# A nanobody against an RNA polymerase alpha C-terminal domain

The target, an alphaproteobacterial protein containing the RNA polymerase alpha subunit C-terminal domain: MQPCDKEKTAQFDYSRLGKSFSVLSKPAQRALINNGIFTTSDLAKWTRADLAKLHGIGPSAFPKLDGILGADGLAFKR

The starting nanobody: EVQLLESGGGLVQAGDSLRLSCAASGRTDILVLMGWFRQAPGKEREFVAAILIYLGNTYYADSVKGRFTISRDNAKNTVYLQMNSLKPEDTAIYYCAAARRFTIRRYSLASSYDYWGQGTQVTVSS

Backbone model:
């Protein structure tokens, strides 16, 4: 059984993320990529609650994500 | 709960340098932004500088650009204000402040900051 083969063979091109996202853990960065989130504009389409449900997005990510969004004049969807 | 403790204030001559420190303690993991405000006697509290804790972006009031530098020590939850080329008009009580949120339009507003230190006096004599 190779339960992680898809994730291990996935094409994680971290350069697809805006540079400010590099302050996040690698699991958090992968969670964003796997859900089509590459820019602050993409991220702003999500509520905090929905983003918190993603595997790899824990409580420690949110101060960093708030800073990332705020630097571009954005916030999580209400 | 977050506590902020300033240190490093004092009496200096015009042209001198001084470094302020602000140590944050308690639930510091919720903080996004830390900064400095100052208040001279008879004047309104005014923004000096701020730093995004994790991203490191810095912001300055026009009156201090090029003379003051804000920085952060990741290991100690401590923010510094390096003040060079001090002028008598820099004389004030300097307050450390911290916030749980950041927006590019409101970082210079005192009302955007959730936690405040007790202040440290800086006096610059001519």
């Amino acid at each position: 059984m190779q339960p992680c083969d898809k994730e291990k063979t996935a094409q994680f091109d971290y350069s697809r993320l805006g540079k400010s996202f590099s302050v996040l853990s690698k699991p958090a960065q992968r969670a964003l990529i796997n859900n089509g989130i590459f820019t602050t504009s993409d991220l702003a389409k999500w509520t905090r609650a929905d983003l918190a449900k993603l595997h790899g997005i824990g409580p420690s990510a949110f101060p960093k994500l708030d800073g990332i969004l705020g630097a571009d004049g954005l916030a999580f969807k209400r | 709960e977050v506590q902020l403790l300033e240190s490093g204030g004092g009496l200096v001559q015009a042209g001198d340098s001084l470094r302020l420190s602000c140590a944050a303690s308690g639930r510091t993991d919720i903080l996004v932004l830390m900064g400095w405000f100052r208040q001279a006697p008879g004047k309104e509290r005014e923004f000096v500088a701020a730093i995004l804790i994790y991203l490191g972006n810095t912001y300055y009031a026009d009156s201090v650009k090029g003379r003051f530098t804000i920085s952060r020590d990741n290991a100690k939850n401590t923010v510094y204000l390096q003040m060079n080329s001090l002028k008598p008009e820099d004389t004030a009580i300097y307050y450390c402040a911290a916030a749980r949120r950041f927006t590019i339009r409101r970082y210079s507003l005192a009302s955007s900051y959730d936690y405040w230190g007790q202040g440290t006096q800086v006096t610059v004599s001519s």

The site centred on the target's helical stretch from P63 to A71, with V23, R48 and a loop at G73–A75 nearby. From the binder, V32 in CDR1 lay against P63, Y54 and L55 in CDR2 covered the helix and V23, and R101, F102 and I104 in CDR3 met D66, G70 and A71.

All structures and outcomes here were computed, not measured. Numbering is sequential along each chain, and "the parent" means the best design at that point.

## CDR2 and the neighbouring loops

With Y54P and F102L, the binder was predicted to fall far short of the parent. Binder Y54 had rested on target P63 and K64, and F102 on G70 and A71. The mutant could not be placed reliably, perhaps because two broad aromatic surfaces disappeared together.

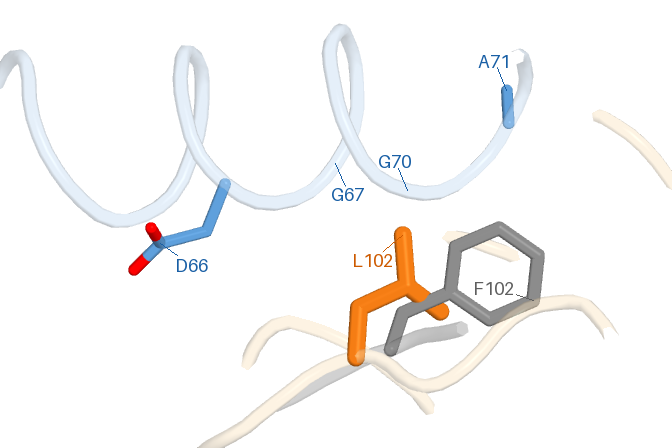
F102L overlaid on the parent's pose near target D66, G67, G70 and A71, with the old side chain gray, the new one orange and target residues blue. These views use one predicted model apiece and draw its polar contacts as dashes; the discussion ignores those that don't recur across predictions.

The Y54F, R101E, I104V mutant showed much poorer predicted binding. Its position on the target was uncertain. Binder R101 had formed a salt bridge with target D66, which glutamate would be expected to repel. However, Y54 also lost its hydroxyl, and I104, whose backbone had hydrogen-bonded to target G70, was shortened, so the cause was not isolated.

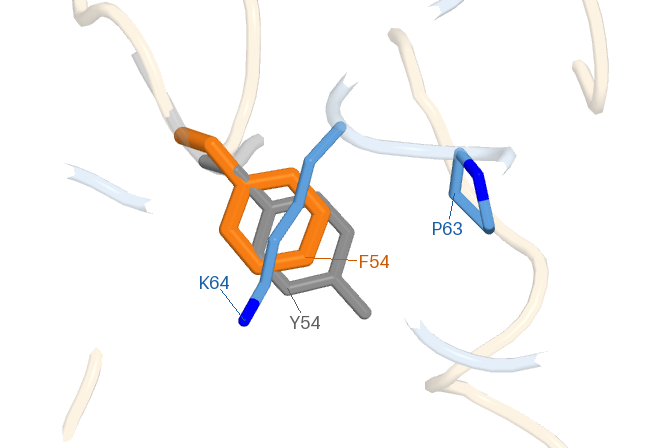
Y54F beside target P63 and K64.

Against the parent, L52I ranked lower for predicted binding. The CDR2 leucine had only grazed target G67 and A71, yet its isomer gave no dependable model. Isoleucine branches closer to the backbone, which may have suited this loop poorly, but such light contacts explained little.

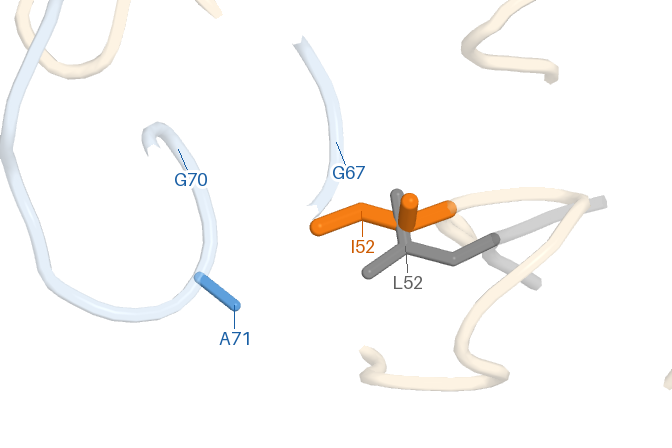
L52I near target G67, G70 and A71.

After I30L, L52N and L55H, modelled binding deteriorated sharply. Binder I30 and L52 had been marginal contacts, whereas L55 had sat against target V23, G67 and I68. No clear binding mode emerged, possibly because polar side chains now faced a largely nonpolar surface.

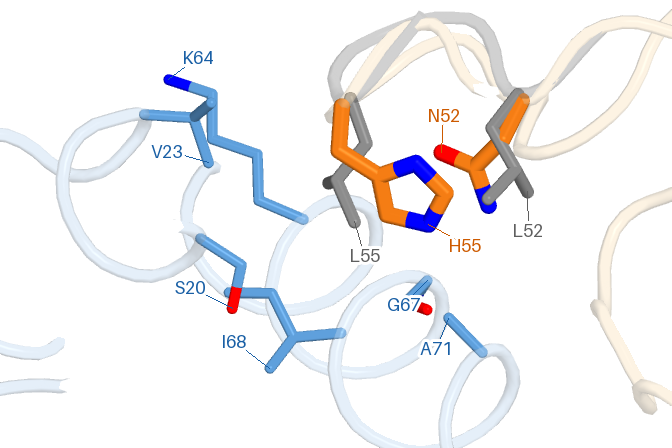
L55H and L52N overlaid on the parent's pose near target V23, G67, I68 and A71.

Following I30Y, L52V and L55S, the computed complex was far less stable. Again the placement was unreliable. Serine could have offered little to the target's V23 and I68, although the larger residue at binder position 30 and the smaller one at 52 may also have contributed.

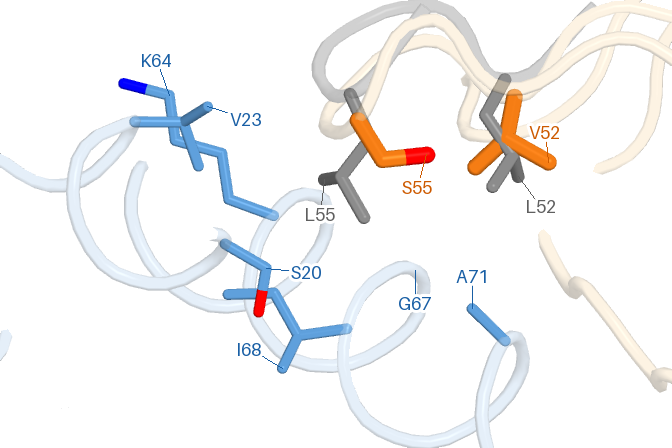
L55S and L52V overlaid on the parent's pose near target V23, G67, I68 and A71.

## CDR3 and the target's charged residues

The R105H binder was predicted to perform like the parent, which was retained. Neither side chain at this CDR3 position touched the target consistently, so its charge seemed to matter little.

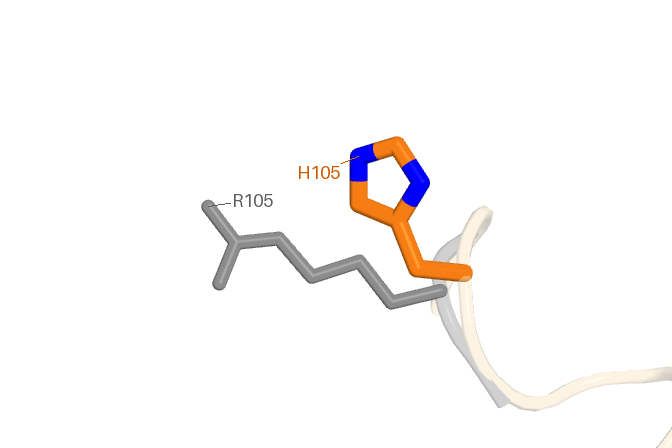
R105H, with no target residue close enough to draw.

The L52R, Y54L, F102V mutant showed far weaker computed binding. It had no trustworthy pose. The substitutions removed the rings covering target P63, K64, G70 and A71 and put a long, charged side chain beside G67 and A71, and either change could have been costly.

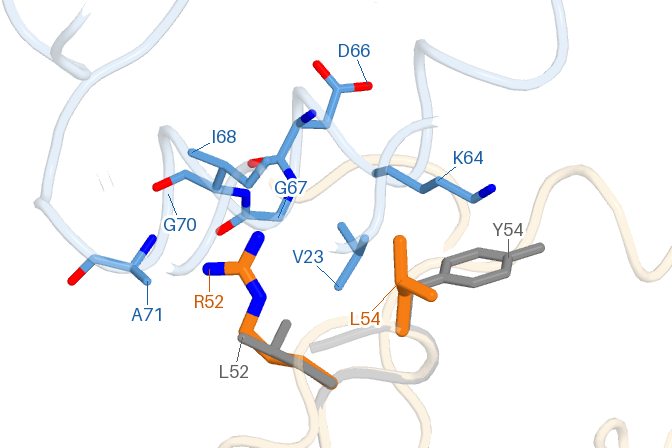
Y54L and L52R overlaid on the parent's pose near target V23, K64, G67 and A71.

Compared with the parent, R101Y ranked lower in predicted binding. The binder's arginine had paired with target D66 while sitting near the positively charged R48. Tyrosine could make neither the salt bridge nor the repulsive contact, and its placement was uncertain, suggesting that arginine had been favorable on balance.

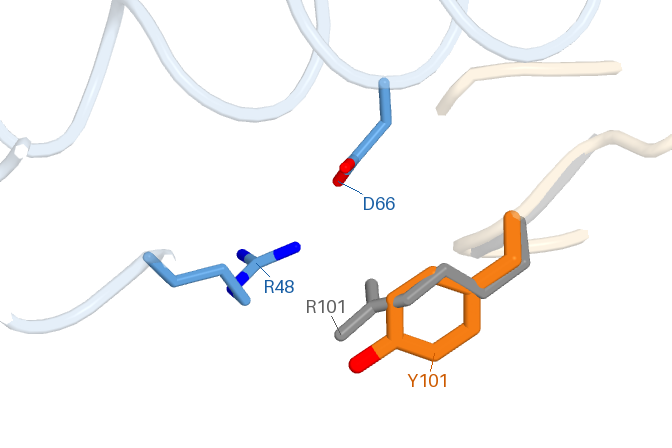
R101Y near target R48 and D66.

## The helix face around G67 and A71

With L55P and S108Y, predicted binding improved, and this mutant became the parent. Where binder L55 had touched target V23, G67 and I68, proline lay against G67 and A71. The interface shifted around it: binder Y54 reached V23, L52 settled onto A71, and V32 added D66. Meanwhile F102 lost A71, and I104 lost its backbone hydrogen bond to G70.

Position 108 had no persistent contact before or after. That made proline the likelier cause, perhaps through stiffening CDR2 and fitting close to the helix, but it was never tested alone.

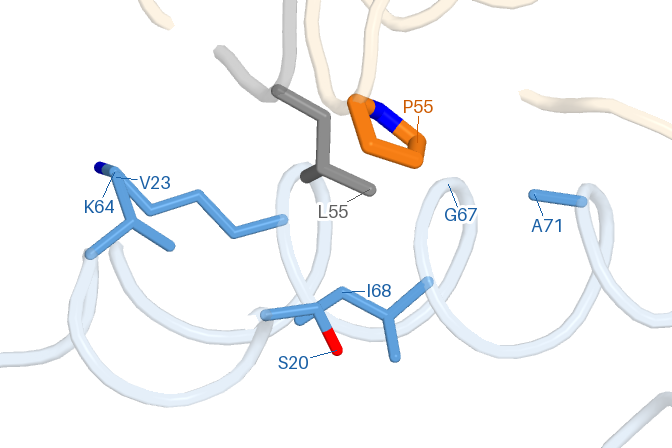
L55P near target V23, G67, I68 and A71.

Following L52I, I104G and S112A, the modelled complex was more stable, and all three substitutions were carried forward. Binder I52 touched both target G67 and A71, where leucine had packed only against A71. G104 brushed L74 as well as G70 and G73, while position 112 stayed out of regular contact.

L52I alone had been unfavorable in the starting design. The shifted interface may have accommodated it better, or its companions may have supplied the gain.

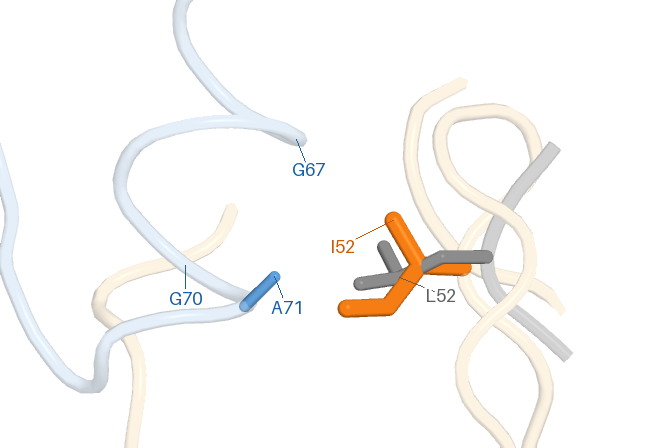
L52I beside target G67, G70 and A71.

## Around G70, D66 and R48

The F102N binder was predicted to match the parent and was not adopted. The phenyl ring had lain on target G70. Asparagine instead contacted D66 and hydrogen-bonded to the backbones of D66 and L74, while its own backbone also bonded to D66. Elsewhere, binder I52 gained G70 and P55 lost G67. The polar network apparently made up for the ring without surpassing it.

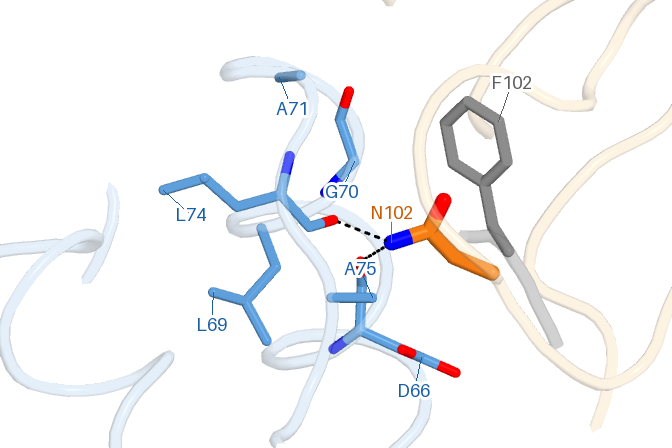
F102N near target D66, G70 and L74.

The R101D mutant showed poorer predicted binding. In this parent, binder R101 no longer formed the salt bridge but packed against target R48 despite their shared charge. Aspartate lost that packing and brought a negative charge near D66, a plausible source of repulsion.

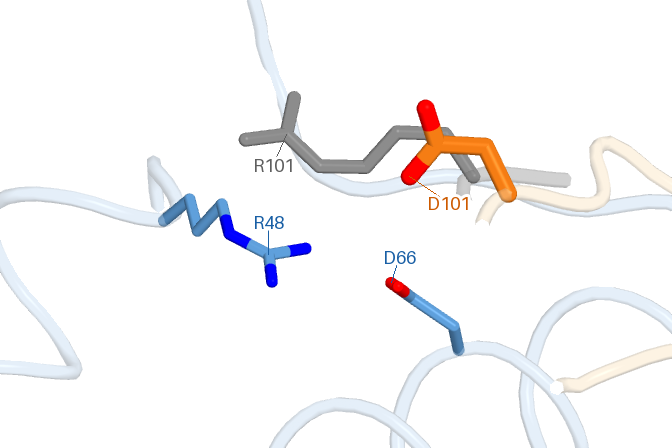
R101D near target R48 and D66.

Set against the parent, F102Y ranked far lower for computed binding. Both rings rested on target G70, so the contacts did not explain the drop. The added hydroxyl may have been hard to accommodate, although asparagine had shown that polarity itself was tolerated.

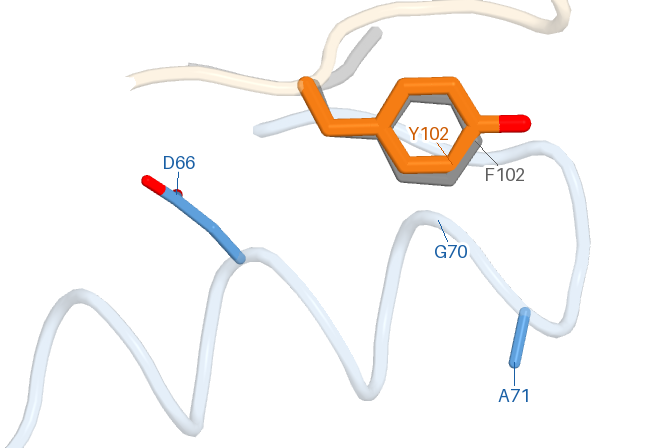
F102Y near target D66, G70 and A71.

## CDR2 between S20 and A71

After I52L, Y54F and R101Y, predicted binding worsened greatly. Binder L52 kept the contacts with target G67 and A71, and Y101 still lay against R48. The clearest loss was at 54. In this parent, tyrosine hydrogen-bonded to the backbone of target S20 and packed against S20, V23 and I68, whereas phenylalanine kept only V23 and I68. That pointed to the hydroxyl, although R101Y had also been unfavorable alone earlier.

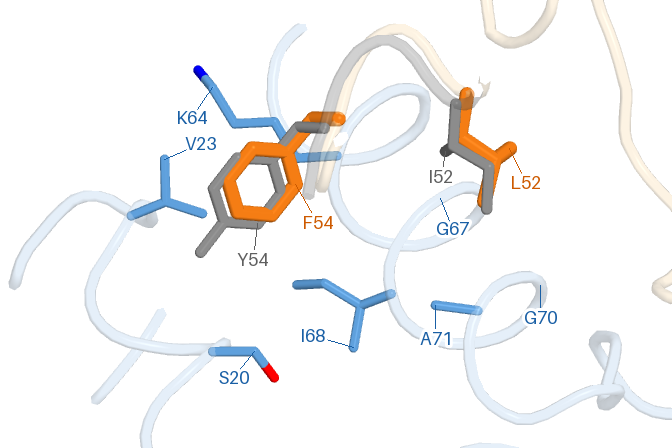
Y54F and I52L near target S20, V23, G67, I68 and A71.

Following P55E, the complex was predicted to be much less stable. The binder's proline had fitted against target G67 and A71, and the mutant could not be positioned with confidence. Glutamate probably cost loop rigidity while presenting a charge to residues that could not pair with it.

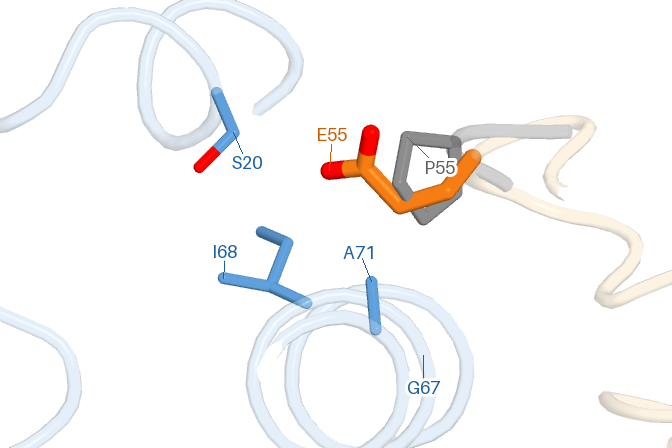
P55E overlaid on the parent's pose near target G67, I68 and A71.

With V32L and I52N, the binder badly underperformed the parent in the predictions. Binder V32 had contacted target P63 and D66, and I52 had covered G67 and A71. No convincing pose remained. Crowding by the longer leucine and lost nonpolar contact at 52 were both possible causes.

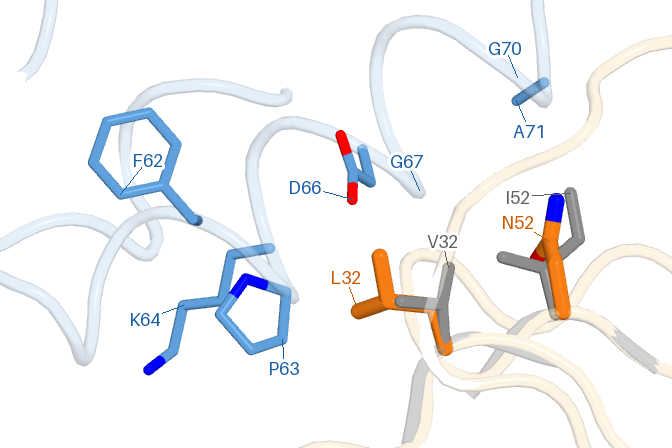
V32L and I52N overlaid on the parent's pose near target P63, D66, G67 and A71.

## The two ends of the site

The T103D mutant showed much better predicted binding and became the parent. At this CDR3 position, threonine and aspartate alike only skimmed target G73, L74 and A75. The contacts therefore did not account for the gain, which might have reflected loop shape or longer-range electrostatics.

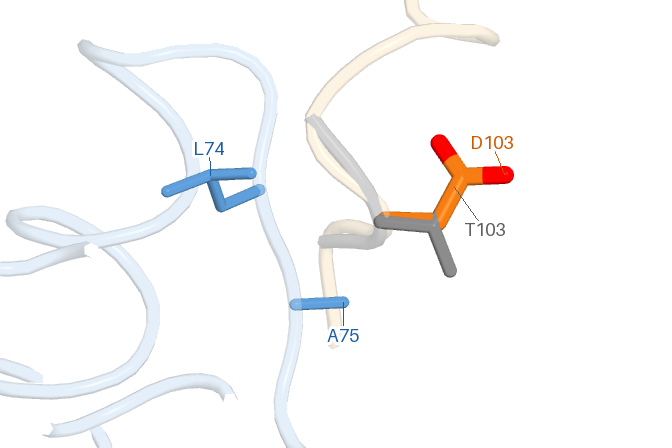
T103D near target L74 and A75.

Relative to the parent, Y54F, P55L and Y59V together ranked far lower for predicted binding. The mutant lacked a reliable pose. It gave up the hydroxyl bonded to target S20, the proline against G67 and A71, and a tyrosine that had lightly touched G70 and A71. Their separate costs were unresolved.

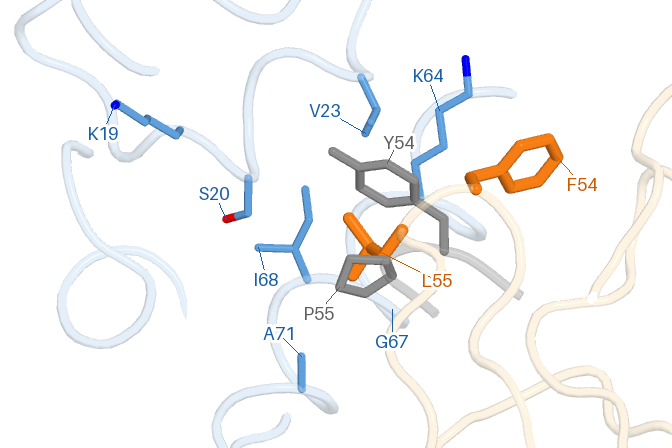
Y54F and P55L near target S20, V23, G67, I68 and A71.

## What this target wants from a binder

The best design carried L52I, L55P, T103D, I104G, S108Y and S112A. It had a confidently modelled interface and was predicted to bind far better than the start.

Its sequence: EVQLLESGGGLVQAGDSLRLSCAASGRTDILVLMGWFRQAPGKEREFVAAIIIYPGNTYYADSVKGRFTISRDNAKNTVYLQMNSLKPEDTAIYYCAAARRFDGRRYYLASAYDYWGQGTQVTVSS

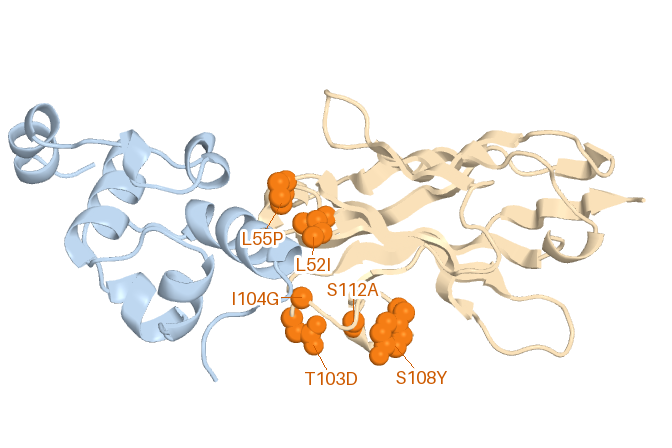
The final complex, with the target pale blue, the binder pale orange and side chains differing from the start as orange spheres.

The predictions favored compact, nonpolar binder residues against the target's helix: V32 on P63 and D66, and I52 and P55 on G67 and A71, with N57 also touching A71. They favored tyrosine at 54, its ring against V23 and I68 and its hydroxyl bonded to the S20 backbone. Support for these choices came mostly from combined substitutions.

In CDR3, the predictions favored arginine at 101 beside target R48, either phenylalanine on G70 or a hydrogen-bonding asparagine at 102, and aspartate at 103, the clearest single gain despite its faint contacts.

Single substitutions argued against glutamate at 55, aspartate or tyrosine at 101, and tyrosine at 102. Every mutant that replaced Y54 or put a polar residue at 52 was also predicted to bind far worse, though each carried other changes.